# Side-chain changes in a minibinder against a NIPSNAP domain-containing protein

The starting design is a 73-residue minibinder, modelled with its second and third helices against a NIPSNAP domain-containing protein from Pseudomonadota.

Target sequence, possibly one domain of the protein: MIIDHRIYTLPHGKTEEYLQRYGRDGLPVQQKYLDGWLGCYVSEIGPLNQVLHLWAYESMADREQRRNAVENDPQWIDFKRGNIGTFAAQETRILKAAPFTPATLIKGLGGE

Starting binder sequence: SELKKFVKKLSSYERFVFRNNLSIARSARKTGNPALYKVSQKNAARPVKKKILAGGAVGLVKKLKAYVKRVTQ

Predicted complex (target, then binder):
């Protein structure tokens, strides 16, 4: 199992608008193809104006196949059109759990 | 109890998908997101449904869907 940790930096004051649009129009479309959602989080302290998306996949090959399917969905393409020019920066990290980390603990990444 | 037999056959990752998507569906219900609610229910059921069909127990698919709906309302 791998975790795709995606960090998007938004212009100041744009985070809530993005979250409302993503939760309504983006996330349900992604969920048609991605079944390992670990949540969407907002930076509270530290670098501000960042939205964090965490997704679990079985493997890198599983991630590639599922993300390719998402990228070909017309509803996803339409959602992404609304993202043009809205991100100041984007960052992605692929994480593996340490051997002693139970899969059930991964739910707590970025939690309260 | 017949559904429990097939839940026990899930891999570690499949069990994560099953339990996690039940939680997502419950949250989507509470926050008024019907598209997310419906797709999360389907995602939760999928790994168990695959085991049921592979085991030739097609009659349990309706019981699985009813269970997922009941625990996510």
């Amino acid at each position: 199992m791998i975790i795709d940790h995606r960090i998007y930096t938004l212009p100041h004051g744009k985070t809530e608008e993005y979250l409302q649009r993503y939760g309504r129009d983006g996330l349900p479309v992604q969920q048609k193809y991605l079944d390992g959602w670990l949540g969407c989080y907002v930076s509270e302290i530290g670098p501000l104006n960042q939205v964090l998306h965490l997704w679990a996949y079985e493997s890198m090959a599983d991630r590639e196949q599922r993300r390719n399917a998402v990228e070909n969905d017309p509803q996803w393409i339409d959602f992404k059109r609304g993202n043009i020019g809205t991100f100041a920066a984007q960052e992605t990290r692929i994480l593996k759990a340490a051997p002693f980390t139970p899969a059930t603990l991964i739910k707590g990444l970025g939690g309260e | 109890s017949e559904l429990k037999k097939f839940v026990k056959k899930l891999s570690s990752y499949e069990r994560f998908v099953f339990r996690n998507n039940l939680s997502i569906a419950r949250s989507a219900r509470k926050t008024g997101n019907p598209a997310l609610y419906k797709v999360s229910q389907k995602n939760a059921a999928r790994p168990v449904k695959k085991k049921i069909l592979a085991g030739g127990a097609v009659g349990l698919v309706k019981k699985l869907k009813a269970y997922v709906k009941r625990v996510t309302q």

On binder helix 2, Tyr13 lies against target Met1, Ala56, Tyr57 and Glu58, and Phe16 covers target Gly36, Leu38 and Ala56. Binder Val17, Asn20, Asn21 and Ile24 follow the target loop from Asp35 to Trp37. Binder Asn33, between the helices, reaches target Gly23. Helix 3 then meets the target helix bearing Leu27, Pro28, Gln31 and Lys32, and also touches target Asp35.

All structures, and the direction of every shift in binding, come from computation and have not been checked by measurement.

## 1. Asn20Tyr/Arg46Lys

The mutant Asn20Tyr/Arg46Lys is computed to be strongly unfavorable relative to the starting design. Binder Asn20 originally hydrogen-bonds to the backbone of target Trp37, while Arg46 on helix 3 forms a salt bridge with target Asp35. The mutant has no reliable placement. Lysine keeps the charge, whereas tyrosine replaces a compact amide with a bulky ring, but neither change is tested alone.

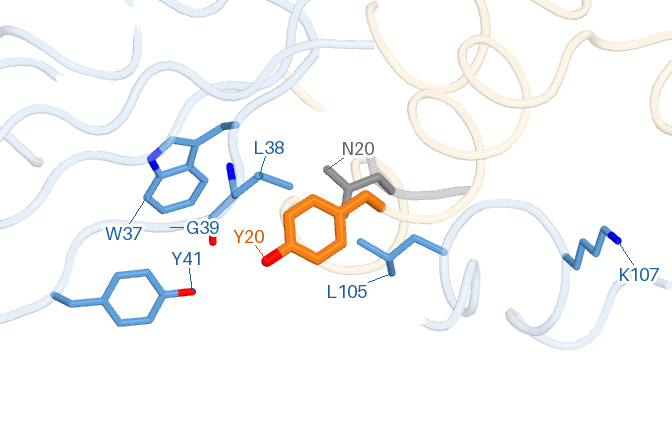
Asn20Tyr is shown with the old side chain in gray, the new one in orange, and target residues including Trp37, Leu38 and Tyr41 in blue. The close-ups each come from a single predicted structure, whose polar contacts are dashed; some don't hold up in repeat predictions, and the text doesn't count them.

## 2. Tyr13Arg/Arg46Val

For Tyr13Arg/Arg46Val, the predicted effect is large and negative. Besides packing its ring against the target, binder Tyr13 hydrogen-bonds to the backbone of target Ala56. The mutant gives up that ring and the charge that pairs with target Asp35. Either loss could matter, and its own contacts are uncertain.

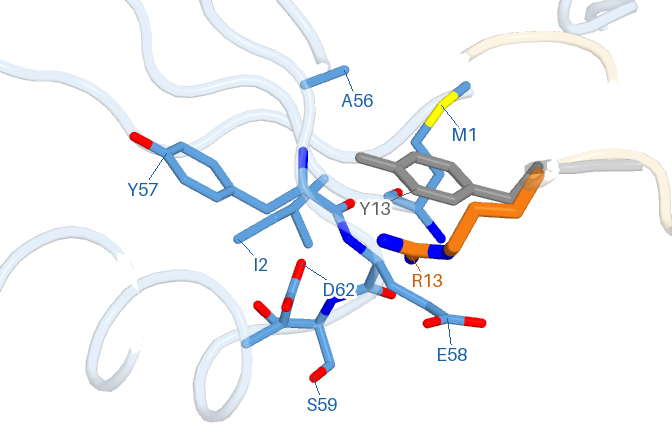
Tyr13Arg is laid onto the earlier design's pose, beside target Met1, Ala56, Tyr57 and Glu58.

## 3. Tyr13Gln

Tyr13Gln is computed to be unfavorable, and no dependable bound arrangement emerges. Glutamine can form hydrogen bonds but has no broad ring to set against target Met1, Ala56, Tyr57 and Glu58. This suggests that aromatic packing is an important part of the tyrosine's contribution.

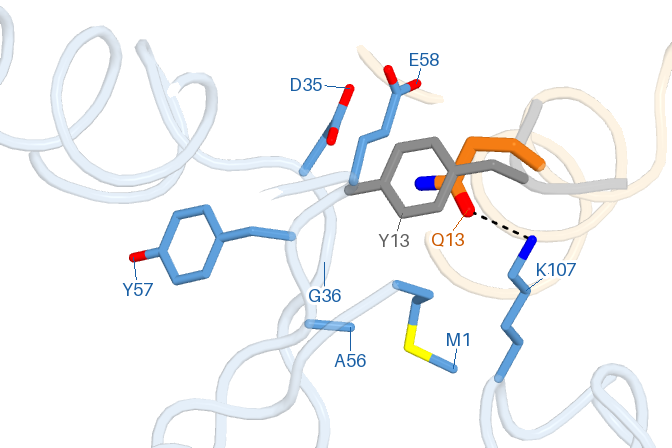
Tyr13Gln appears with target Met1, Ala56, Tyr57 and Glu58.

## 4. Ile24Lys

Ile24Lys has a strongly negative predicted effect. The isoleucine on helix 2 rests against target Trp37, whereas the lysine mutant cannot be positioned with confidence. A flexible, charged side chain is probably a poor substitute for a branched hydrocarbon beside this indole ring.

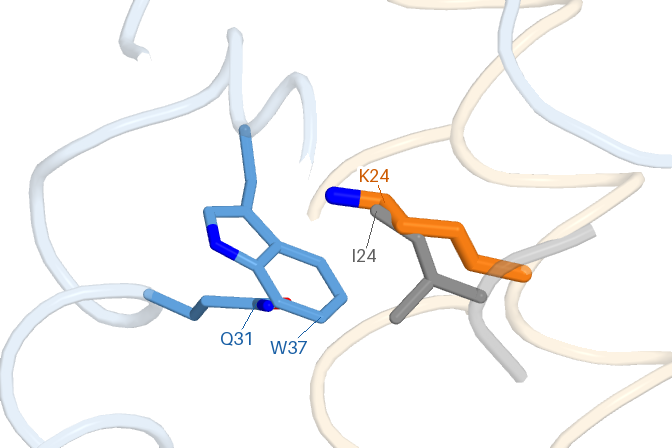
Ile24Lys is drawn beside target Gln31 and Trp37.

## 5. Tyr13Lys/Asn33Tyr/Leu36Tyr

Together, Tyr13Lys/Asn33Tyr/Leu36Tyr are computed to be highly unfavorable, so the starting design remains the running best. The changes replace the ring at binder position 13, the loop amide bonded to the backbone of target Gly23, and the helix 3 leucine against target Leu27 and Gln31. The resulting complex is uncertain, and the penalty cannot be divided among them.

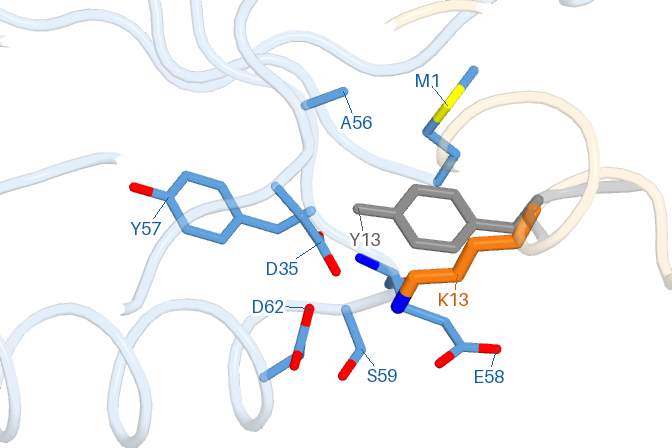
Tyr13Lys is superimposed on the earlier design's pose, near target Met1, Ala56, Tyr57 and Glu58.

## 6. Arg19Trp/Ser40Thr

The predicted effect of Arg19Trp/Ser40Thr is positive, and both changes enter the running best. On helix 2, Arg19 only grazes target Lys107, while the tryptophan lies against target Glu112. On helix 3, threonine adds a methyl group and turns a marginal contact with target Gln31 into packing. Fuller packing at either site, or removal of a positive charge near the target lysine, could explain the gain.

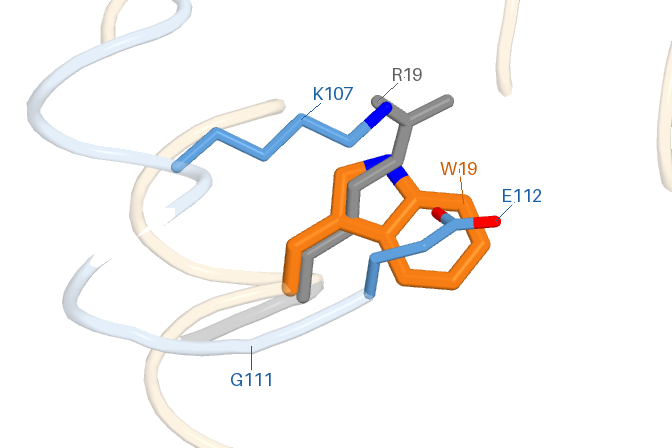
Arg19Trp is shown with target Lys107, Gly111 and Glu112.

## 7. Tyr13Trp

Tyr13Trp is computed to be favorable and is carried forward. The tryptophan retains the packing against target Met1, Ala56, Tyr57 and Glu58, although the hydrogen bond to the Ala56 backbone disappears and binder Trp19 loses its packing with target Glu112. A larger aromatic surface appears to be worth more here than the tyrosine's hydrogen bond.

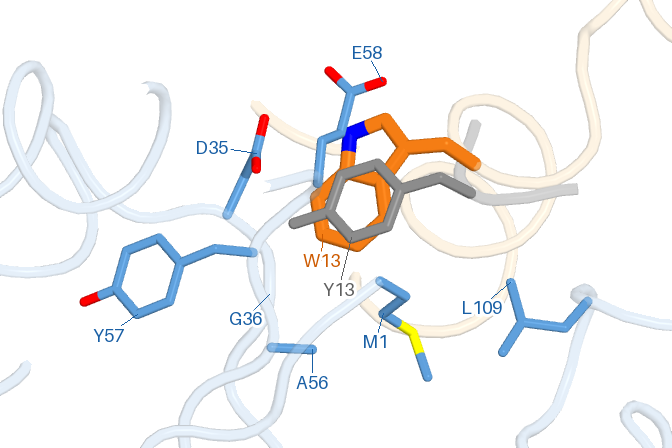
Tyr13Trp sits among target Met1, Ala56, Tyr57 and Glu58.

## 8. Trp13Arg/Asn33Thr

Against the updated running best, Trp13Arg/Asn33Thr has a large negative predicted effect. No trustworthy pose is obtained. Arginine could in principle pair with target Glu58, but it sacrifices the indole's packing, and threonine may not reach the backbone of target Gly23 as asparagine does. Their separate costs are unknown.

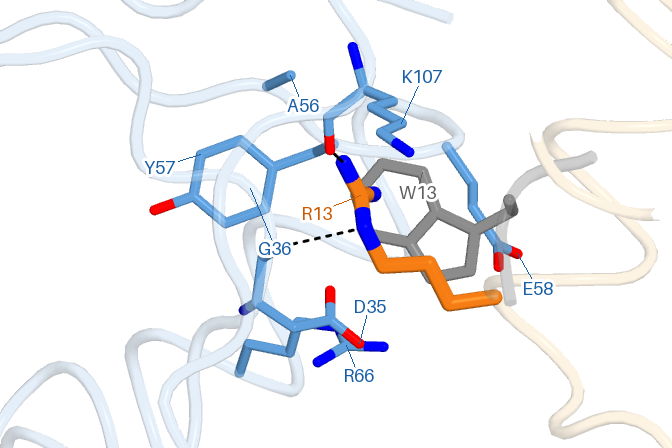
Trp13Arg is pictured with target Ala56, Tyr57, Glu58 and Arg66.

## 9. Arg15Lys/Phe16Leu/Val17Ile

The helix 2 mutant Arg15Lys/Phe16Leu/Val17Ile is computed to be unfavorable. Binder Lys15 loses a faint contact with target Glu112, and Ile17 meets target Asp35 as valine does. Binder Leu16 still touches target Leu38 and Ile106 but no longer Gly36 or Ala56.

Nearby, binder Trp19 leaves target Gly108, and binder Asn20 loses its bond to the target Trp37 backbone. Reduced coverage at position 16 is a plausible cause, though it is not isolated.

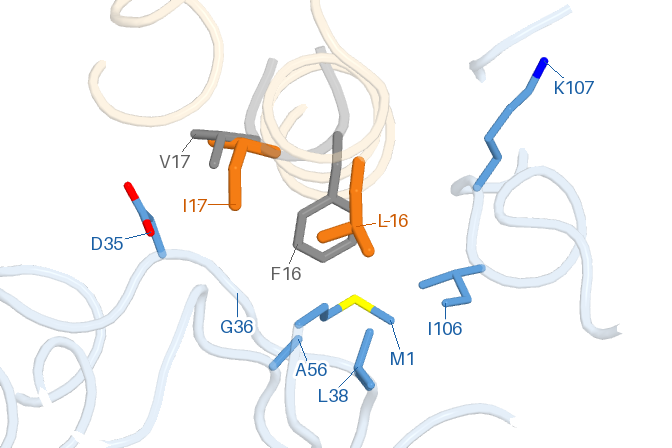
Phe16Leu and Val17Ile are shown with target Asp35, Gly36, Leu38, Ala56 and Ile106.

## 10. Ala35Tyr

With Ala35Tyr, the predicted effect is strongly negative. Both side chains rest on target Pro28 from helix 3, but in the mutant binder Asn43 loses a hydrogen bond to target Gln31. The ring may disturb how the helix sits, although this modest difference in contacts does not fully explain so large a penalty.

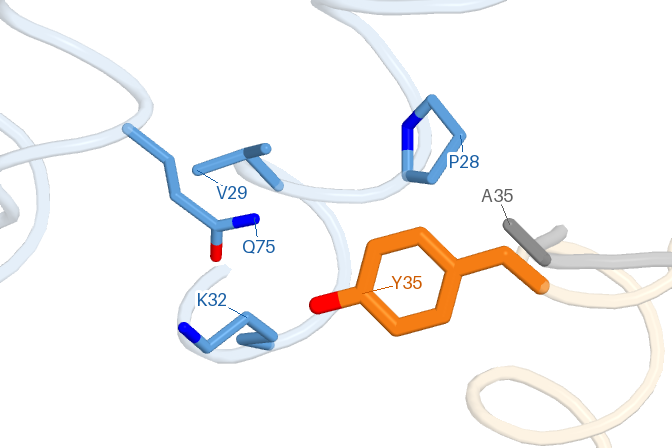
Ala35Tyr appears beside target Pro28, Val29, Lys32 and Gln75.

## 11. Leu36Glu

Leu36Glu is computed to be unfavorable. Leucine fits against target Leu27, Pro28 and Gln31, whereas glutamate merely brushes target Leu27, Gln31 and Trp37. Binder Asn33 and Asn43 lose hydrogen bonds to target Gly23 and Gln31, respectively, and binder Thr40 loses its packing with that glutamine. A carboxylate probably suits this partly nonpolar patch poorly and loosens the neighboring contacts.

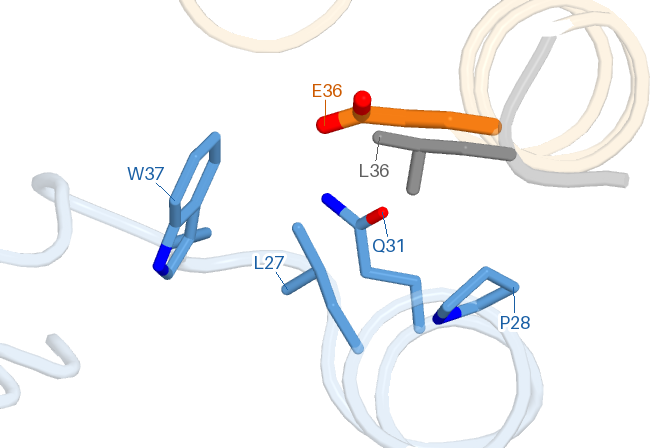
Leu36Glu is drawn with target Leu27, Pro28, Gln31 and Trp37.

## 12. Phe16Thr

A large negative effect is predicted for Phe16Thr. The phenylalanine spans target Gly36, Leu38, Ala56 and Ile106, and without it the binder's placement becomes uncertain. Threonine is probably too short and polar to cover this hydrophobic surface, which even leucine covers only in part.

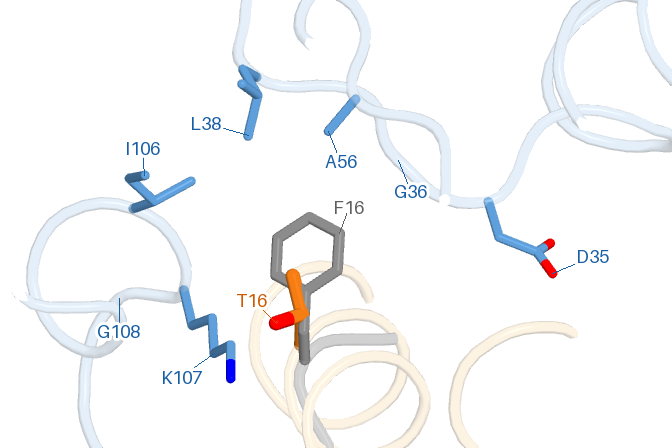
Phe16Thr is shown near target Gly36, Leu38, Ala56 and Ile106.

## 13. Leu36Tyr

Leu36Tyr, now on its own, is computed to be strongly unfavorable. The model gives no convincing complex in which to inspect the new contacts. The space beside target Leu27, Pro28 and Gln31 may admit leucine but not a longer, rigid ring, which could also have contributed to the outcome of mutant 5.

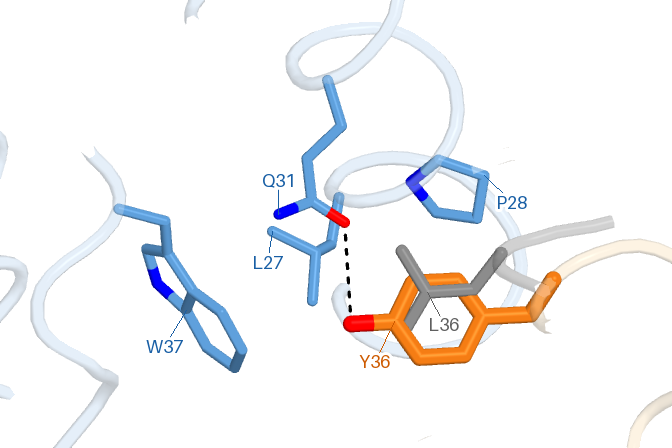
Leu36Tyr appears with target Leu27, Pro28, Gln31 and Trp37.

## 14. Trp13Asn/Arg15Tyr

The predicted effect of Trp13Asn/Arg15Tyr is sharply negative, and the mutant's position on the target is unresolved. In the running best, Arg15 only skims target Glu112, while Trp13 lies against target Met1 and the stretch from Ala56 to Glu58. By analogy with Tyr13Gln, exchanging the ring for a small amide is the likelier cause.

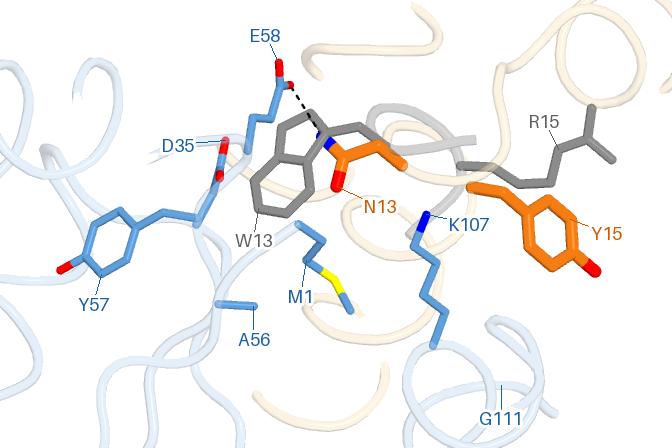
Trp13Asn and Arg15Tyr are drawn with target Met1, Ala56, Tyr57, Glu58 and Gly111.

## 15. Ser23Glu/Asn33Arg/Ala35Leu

Ser23Glu/Asn33Arg/Ala35Leu is computed to be highly unfavorable. Beforehand, Ser23 on helix 2 lightly touches target Lys107, binder Asn33 bonds to the backbone of target Gly23, and binder Ala35 meets target Pro28. No reliable contacts can be assigned afterward. Crowding at position 35 would agree with Ala35Tyr, but either new charge may also contribute.

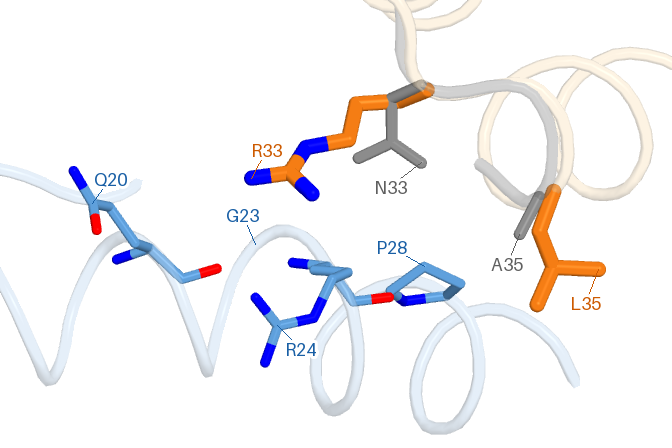
Asn33Arg and Ala35Leu are overlaid on the earlier design's pose, with target Gln20, Gly23, Arg24 and Pro28.

## 16. Ala35Tyr/Val68Ile

For Ala35Tyr/Val68Ile, the predicted effect is again strongly negative. Binder Tyr35 stays against target Pro28 and adds a hydrogen bond to target Gln75, while binder Trp19 regains target Glu112. Position 68, on helix 4, makes no persistent target contact with either side chain. The added contacts do not explain the outcome, which resembles that of Ala35Tyr alone.

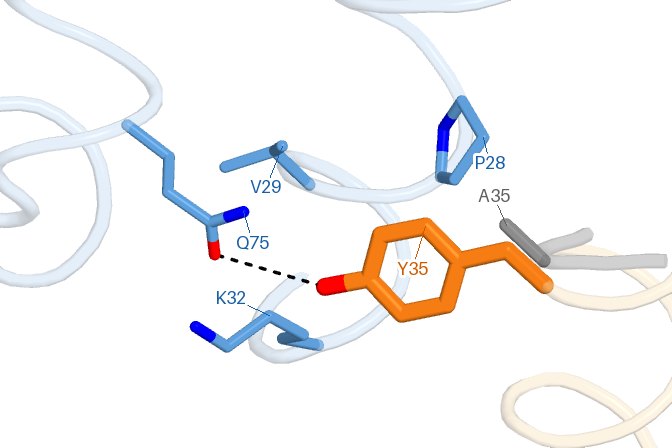
Ala35Tyr is pictured among target Pro28, Val29, Lys32 and Gln75.

## 17. Phe16Tyr/Ile24Val

Phe16Tyr/Ile24Val is computed to be unfavorable by a wide margin. Binder Tyr16 keeps the phenylalanine's partners, adds target Leu109 and hydrogen-bonds to the backbone of target Gly36. Binder Val24 still meets target Trp37. Elsewhere, binder Trp19 gains packing with target Glu112, and binder Asn43 loses a hydrogen bond to target Gln31.

These contacts offer no clear explanation. Burying a hydroxyl at position 16 or removing nonpolar surface at position 24 might each carry a cost.

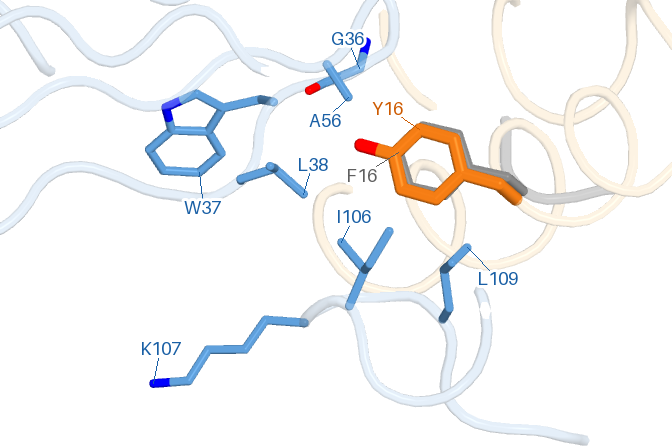
Phe16Tyr is shown with target Gly36, Leu38, Ala56, Ile106 and Leu109.

## 18. Leu36Ser/Leu60Ile/Val68Ile

Leu36Ser/Leu60Ile/Val68Ile has a positive predicted effect and becomes the running best. Binder Ser36 exchanges the leucine's packing for a hydrogen bond to target Gln31. Binder Ser23 and Asn33 gain packing against target Lys107 and Gly23, respectively, while target Gln31 loses its packing with binder Thr40 and a hydrogen bond with binder Asn43.

A small, neutral hydroxyl may fit where glutamate and tyrosine do not. However, the helix 4 changes, which make no lasting target contact, could act through the binder's fold, so serine cannot take sole credit.

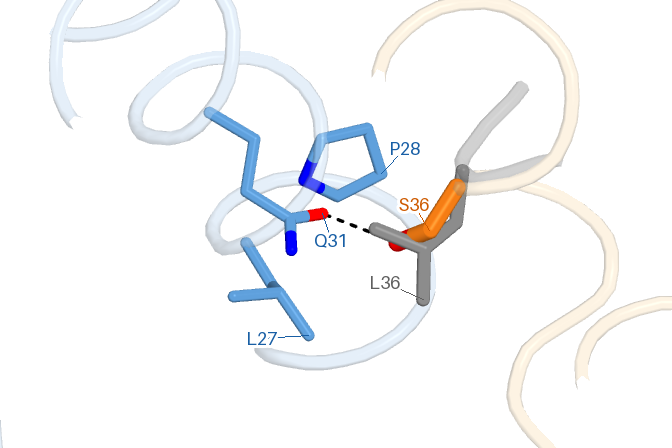
Leu36Ser is drawn beside target Leu27, Pro28 and Gln31.

## 19. Trp13Tyr/Val39Ala

Trp13Tyr/Val39Ala is computed to be strongly unfavorable and is not retained. Binder Tyr13 recovers its backbone hydrogen bond to target Ala56 but loses packing with that residue. On helix 3, Ala39 keeps the valine's contact with target Gln31 but no longer reaches target Lys32.

Binder Asn43 gains a bond to the backbone of target Leu34, while binder Ser23 and Asn33 lose their new packing. Reversing Tyr13Trp probably accounts for part of the penalty, and the shorter side chain at position 39 may add to it.

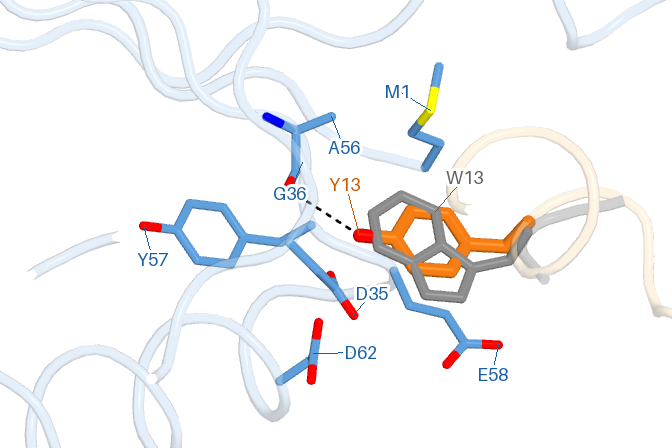
Trp13Tyr appears with target Met1, Ala56, Tyr57 and Glu58.

## The final design and the target's preferences

The best design overall is mutant 18, which carries Tyr13Trp/Arg19Trp/Leu36Ser/Ser40Thr/Leu60Ile/Val68Ile. Relative to the start, the predicted effect is large and positive, and the interface is modelled with confidence.

Final binder sequence: SELKKFVKKLSSWERFVFWNNLSIARSARKTGNPASYKVTQKNAARPVKKKILAGGAVGIVKKLKAYIKRVTQ

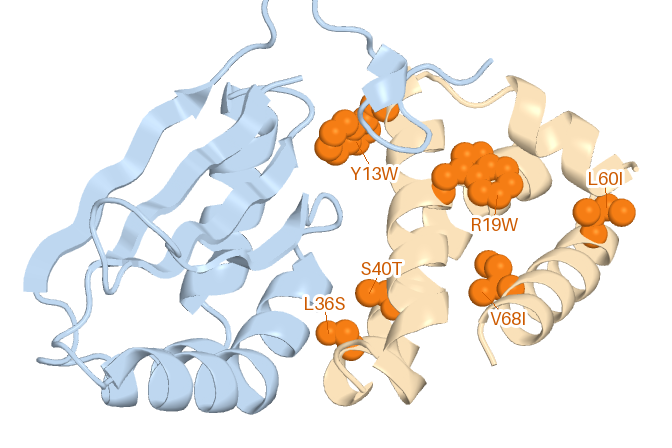
The whole final complex is shown with the target in pale blue, the binder in pale orange, and side chains that differ from the start as orange spheres.

On helix 2, the predictions favor aromatic and nonpolar packing. Tryptophan at binder position 13, against target Met1 and Ala56 to Glu58, is the only favorable change isolated on its own. Phenylalanine suits position 16, over target Leu38, Ala56, Ile106 and Leu109, and isoleucine suits position 24, beside target Trp37. Binder Trp19, finally resting on target Gly108, is supported only jointly with Thr40.

On helix 3, the predictions favor compact, uncharged side chains: Ala35 against target Pro28, Ser36 bonded to target Gln31 (alongside the helix 4 changes), and Val39 against target Gln31 and Lys32. Binder Asn20, Asn21, Asn33 and Asn43 hydrogen-bond to the target backbone, and binder Arg46 pairs with target Asp35. These polar residues persist in the best design, although none is changed alone.

The predictions argue against amides or positive charges at binder position 13, a small polar residue at 16, lysine at 24, bulk at 35, and tyrosine or glutamate at 36. They also caution against choosing a side chain merely for an extra hydrogen bond, since tyrosines at 13, 16 and 35 each gain one in mutants computed to be strongly unfavorable.